# Side-chain swaps in a minibinder against a Halomonas 3'-5' exonuclease

The target is a 3'-5' exonuclease from Halomonas, or possibly one domain of it: MYRVAPGPANDRYRPGAWMFKVLRRVVDRRRHADSQYGWLFQPYMGDEMVALALADGAARDGPGALVMVAVCVQGDQVQAHDALALSLPADRAEGREDPSGEALEGLLNFVGNRPLVIWSQQPELNRLNHWLRPRFGFDLPNATVDVAHLYQRRQHYWHPQLERRPRLAEAAQRLGIALPESRTLRDEAVATARLYLDLVHREVPRWRGG

The starting design is a 77-residue minibinder: QEYLKYLDPRYLSEENLDKAFAYVEENLKSKEQQEEFKESVRKLFREYLKKEYGMTDEELDAFAKELDRILDQFFNQ

The site is mostly helical. Target W18, M19, F20, V22, L23, V26 and V27 form a hydrophobic surface, with loop residues P15 and G16 at one end and arginines R24, R25, R29, R30 and R31 toward the other. The binder meets it mainly through helices 2, 3 and 4.

All structures and binding changes here are computed, not measured.

## 1. E66K + L67E

With E66K + L67E in helix 4, the variant outperforms the starting design in silico. Binder position 66 rests against target F20 before and after, while position 67 only grazes target F20 and L23. The new lysine also sits near target R14, a like charge, so the local contacts do not explain the gain.

The binder does shift, giving up some packing while its E14 and D18 gain salt bridges to target R29 and R30, respectively. That may be the benefit, though neither swap can be credited alone. This becomes the best design so far.

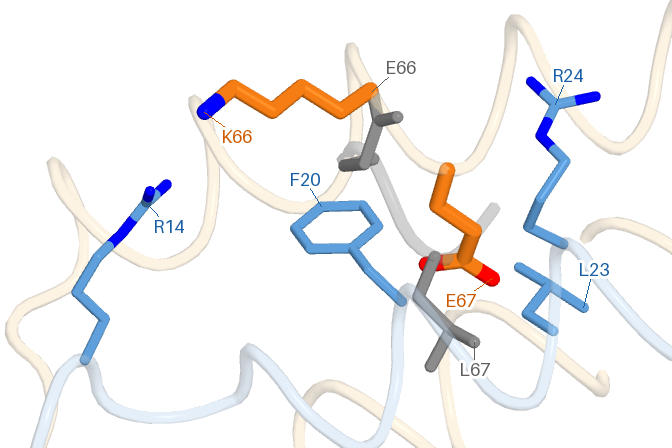
E66K + L67E, with old side chains in gray, new ones in orange and target R14, F20, L23 and R24 in blue. Only one of the repeated predictions is pictured each time, with dashes for its possible hydrogen bonds; the text counts only contacts that most of the models share.

## 2. I70M

I70M in helix 4 leaves predicted binding essentially unchanged. Isoleucine touches target L23, R24 and V27, whereas methionine trades V27 for F20. A flexible hydrophobic side chain seems an adequate substitute, but I70 stays.

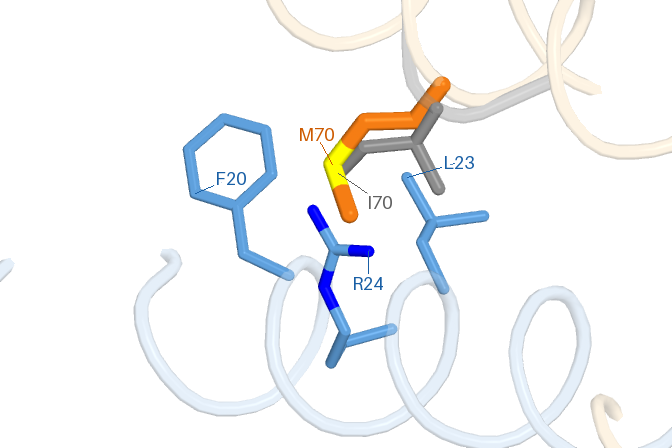
I70M near target F20, L23 and R24, overlaid in the new pose.

## 3. E25Q + Q73W

The pair E25Q + Q73W sharply reduces predicted binding. In the best design so far, E25 in helix 2 forms a salt bridge with target R30, and Q73 in helix 4 hydrogen-bonds to target R24 and R31. The variant cannot be placed reliably, so its contacts are unknown. Lost charge, a bulky ring among arginines, or both could be responsible.

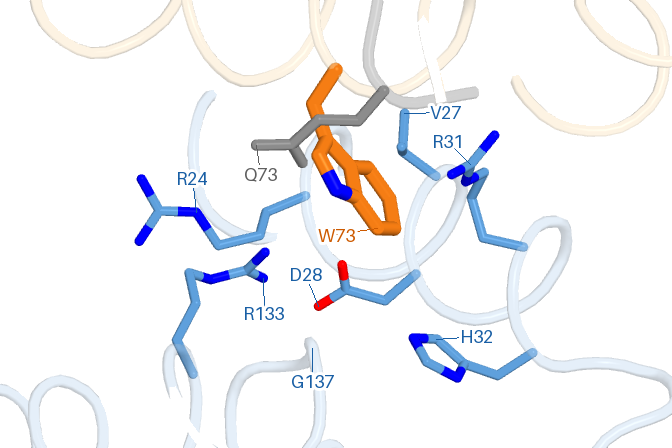
Q73W with target R24, V27, R31 and R133.

## 4. L71N

L71N, in helix 4, underperforms by a wide margin in silico. The leucine only brushes target L23, and the variant has no dependable pose, so contacts explain little. Asparagine is polar and a poor helix former, and may unsettle the binder's own fold.

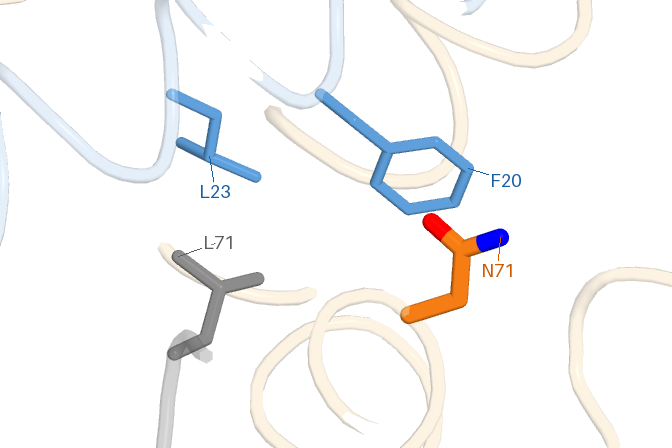
L71N near target F20 and L23, overlaid in the earlier pose.

## 5. F21W + L49Y + E67I + Q73W

Predicted binding falls steeply with F21W + L49Y + E67I + Q73W. Beforehand, binder F21 lies across target L23, V26, V27 and R30, and binder L49 meets target M19. Larger rings may not fit there, and Q73W again removes a side chain that hydrogen-bonds to target R24. With the new placement uncertain, no single swap can be blamed.

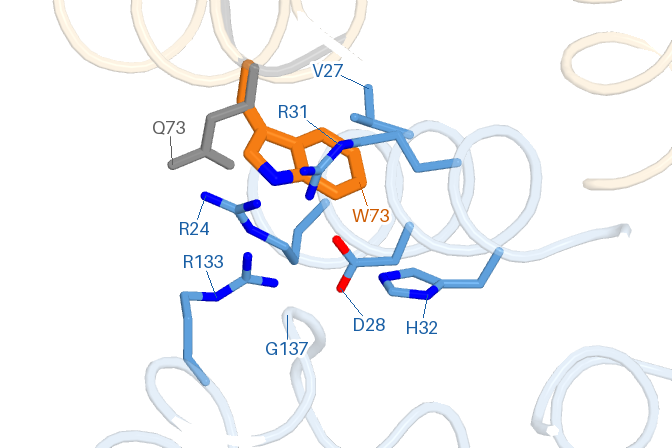
Q73W near target R24, R31 and R133, overlaid in the earlier pose.

## 6. E25H

E25H performs about as well in silico as the best design so far. The salt bridge to target R30 disappears, histidine finds no lasting partner, and the binder sits differently. That bridge appears dispensable, although the altered pose clouds the comparison. E25 is retained.

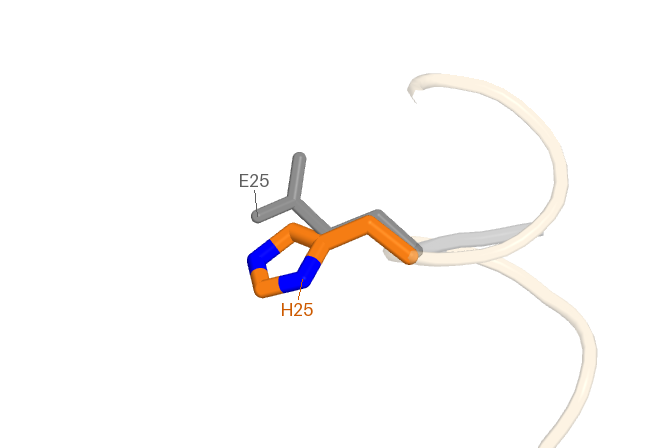
E25H overlaid in the new pose, with no target residue near enough to draw.

## 7. E25H + I70A

Combining E25H + I70A greatly reduces predicted binding. No trustworthy complex emerges, but since E25H alone is neutral, the loss points to I70A, at least in this pairing. Alanine is probably too short to cover target L23 and R24 as isoleucine and methionine do.

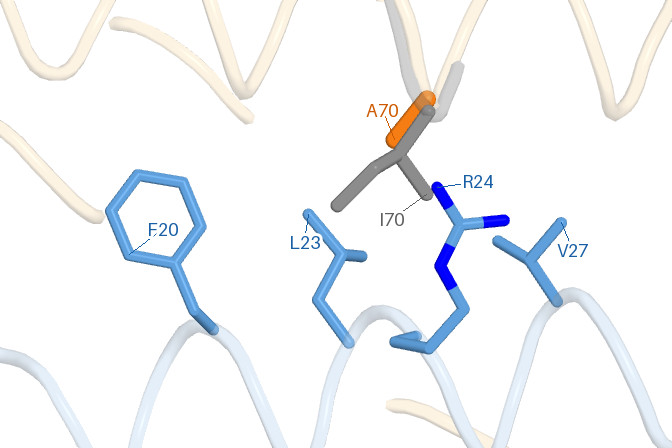
I70A near target F20, L23, R24 and V27, overlaid in the earlier pose.

## 8. F63D + F74S

The helix 4 variant F63D + F74S underperforms heavily in silico. Binder position 63 keeps target F20 but loses G16, and position 74 keeps target V27 but loses R30. Small polar side chains likely bury much less of this surface than aromatic rings, though the two effects cannot be separated.

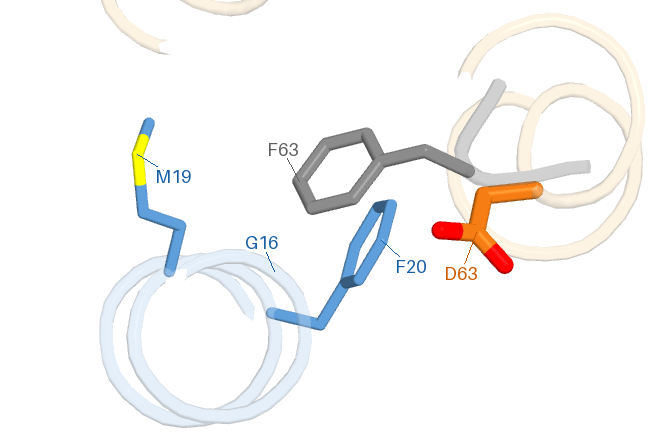
F63D beside target G16, M19 and F20.

## 9. F45L + Y53F + E67S + Q73R

Predicted binding holds roughly level with F45L + Y53F + E67S + Q73R. Binder position 45 still meets target M19 and L23, but position 53 moves from target P15 to V27, R30 and R31, and position 73 leaves target R24 and R31 for W18. So different an arrangement says little about these swaps in the previous pose, and none is kept.

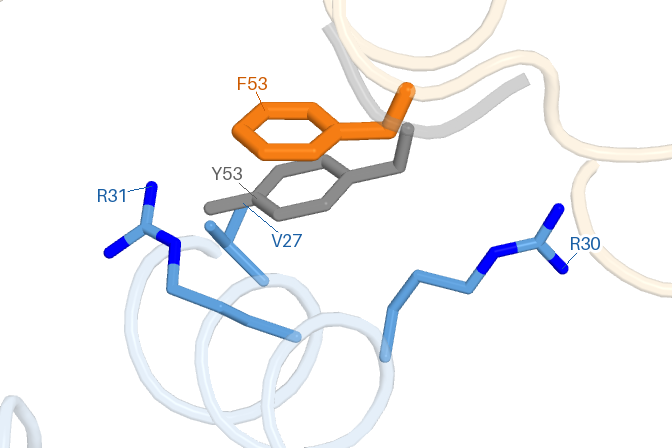
Y53F near target V27, R30 and R31, overlaid in the new pose.

## 10. L49I

L49I in helix 3 strongly reduces predicted binding. Leucine contacts target M19, while isoleucine meets target L23 in a different pose. The two are the same size, but isoleucine branches closer to the backbone, which may spoil the fit against M19.

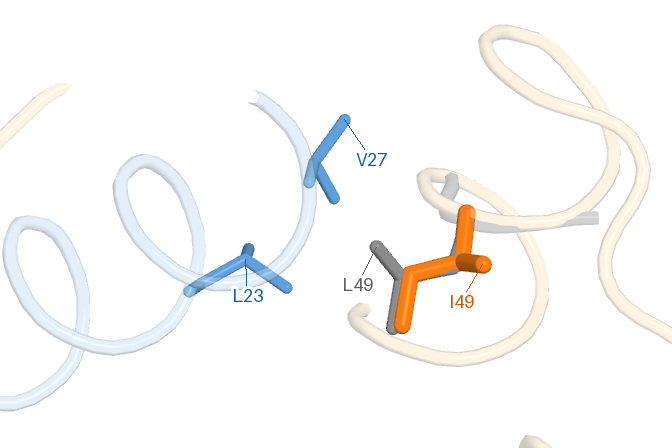
L49I near target L23 and V27, overlaid in the new pose.

## 11. L12M + E14W + Y53L + I70R

In silico, L12M + E14W + Y53L + I70R falls far behind the best design so far. The original residues span the site: binder L12 touches target W18 and M19, E14 pairs with target R25 and R29, Y53 meets target P15, and I70 covers target L23. The variant's position is unresolved. Plausible costs include losing the acid and bringing a positive charge near target R24.

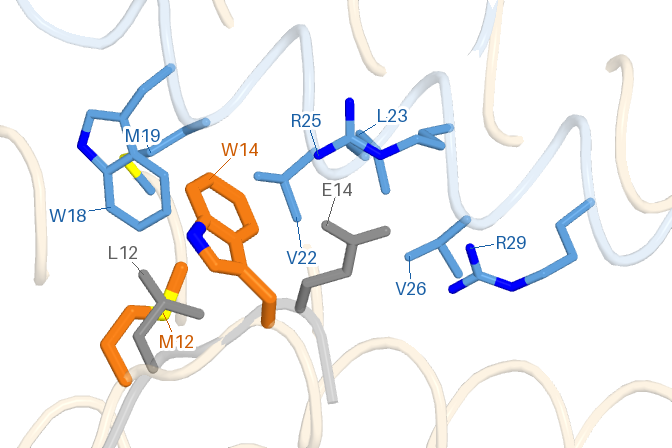
L12M + E14W near target W18, M19, R25 and R29, overlaid in the earlier pose.

## 12. F45W

F45W in helix 3 improves predicted binding. Tryptophan touches the same target residues as phenylalanine, M19 and L23, and binder P9 now reaches target M19 too. The larger ring may fill this hydrophobic patch more fully. The variant becomes the best design so far.

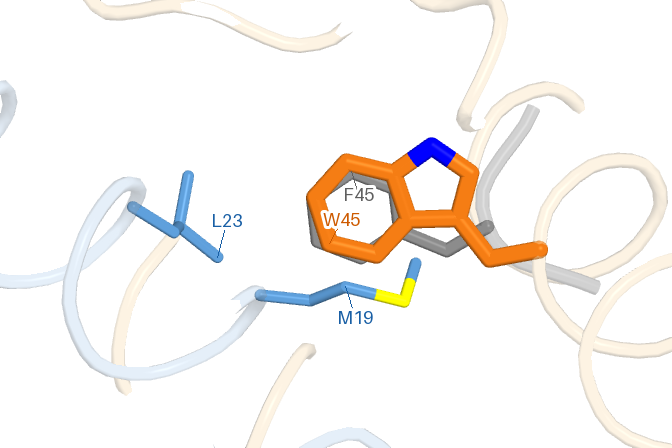
F45W beside target M19 and L23.

## 13. A22D + W45F + K66E + Q73D

A22D + W45F + K66E + Q73D outperforms the best design so far in silico. In helix 2, A22 only skims target R30, whereas D22 forms a salt bridge with it. Binder D73 replaces a hydrogen bond to target R24 with salt bridges to R24 and R133, keeping the backbone hydrogen bond to R31.

The other swaps restore starting residues: F45 loses target L23, and E66 makes only faint contact with target F20. Charge pairing is a likely source of the gain, although no swap is isolated. All four carry forward.

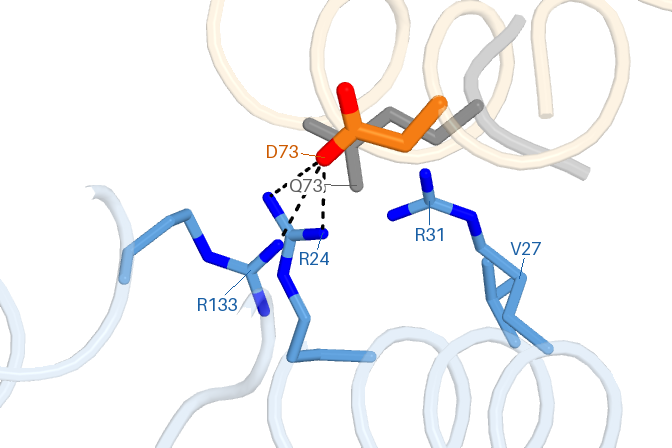
Q73D with target R24, V27, R31 and R133.

## 14. F21Y

With F21Y in helix 2, predicted binding is much reduced. Phenylalanine nestles against target L23, V26, V27 and R30, while the tyrosine variant yields no reliable placement. Its hydroxyl may be costly to bury in such nonpolar surroundings. F21 stays.

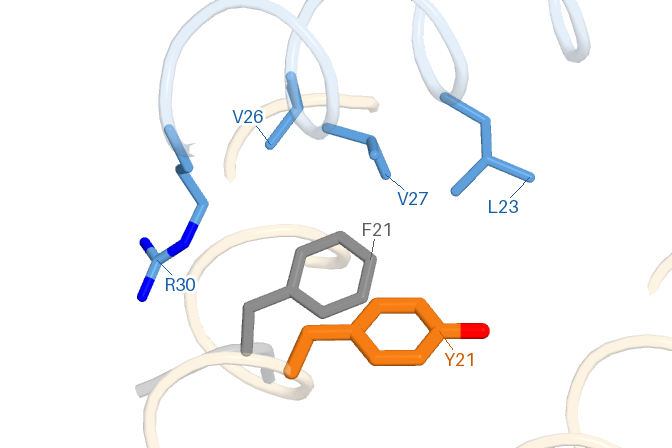
F21Y near target L23, V26, V27 and R30, overlaid in the earlier pose.

## 15. Y53F

Y53F alone, in helix 3, underperforms severely in silico. Tyrosine lies against target P15 and G16 and hydrogen-bonds to target W18. The variant's pose is uncertain, but the missing hydroxyl is the likely cause. Variant 9 tolerates this swap, perhaps because its accompanying changes and different pose put the ring elsewhere. Y53 stays.

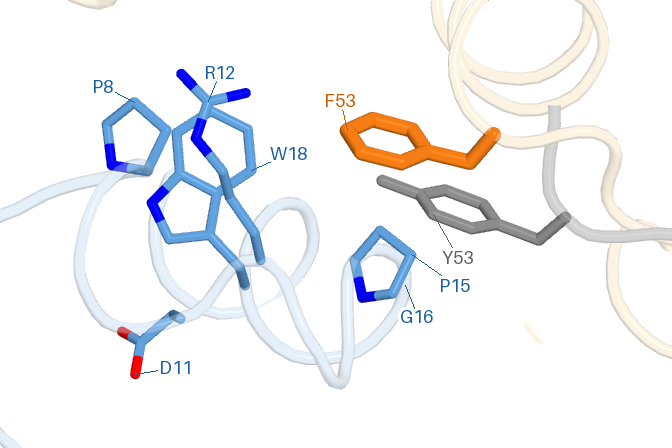
Y53F with target P15, G16 and W18.

## What this target wants from a binder

The best design overall is variant 13: QEYLKYLDPRYLSEENLDKAFDYVEENLKSKEQQEEFKESVRKLFREYLKKEYGMTDEELDAFAKEEDRILDDFFNQ

It differs from the start by A22D + L67E + Q73D and far outperforms it in silico, with a confidently predicted interface.

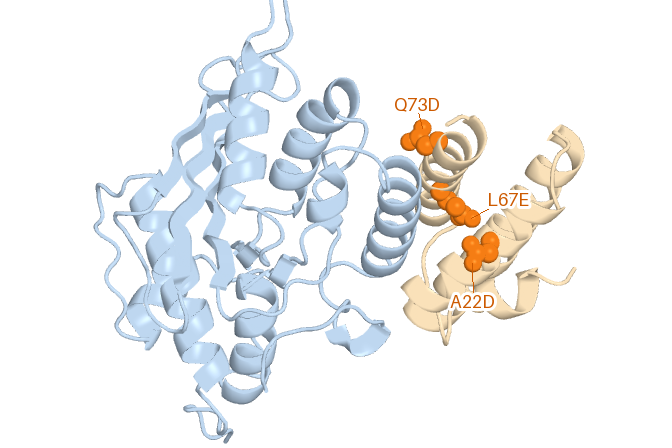
The final complex, with the target pale blue, the binder pale orange and side chains that differ from the start as orange spheres.

The predictions favor a hydrophobic center bordered by acids. Binder F21 and I70 cover the area around target L23 and V27, with methionine tolerated at 70. Binder L49 and an aromatic residue at 45 meet target M19; tryptophan beats phenylalanine there as a single swap but is untested in the final design. Binder F63 and F74 extend the packing, and Y53 offers its hydroxyl to target W18. Around this center, binder E14, D18, D22, E25 and D73 pair with the target's arginines, though E25 appears replaceable.

The predictions disfavor tyrosine at binder position 21, isoleucine at 49, asparagine at 71 and, in this pose, phenylalanine at 53. They also weigh against alanine or arginine at 70, tryptophan at 73 and small polar residues at 63 and 74, though that evidence comes only from combined swaps.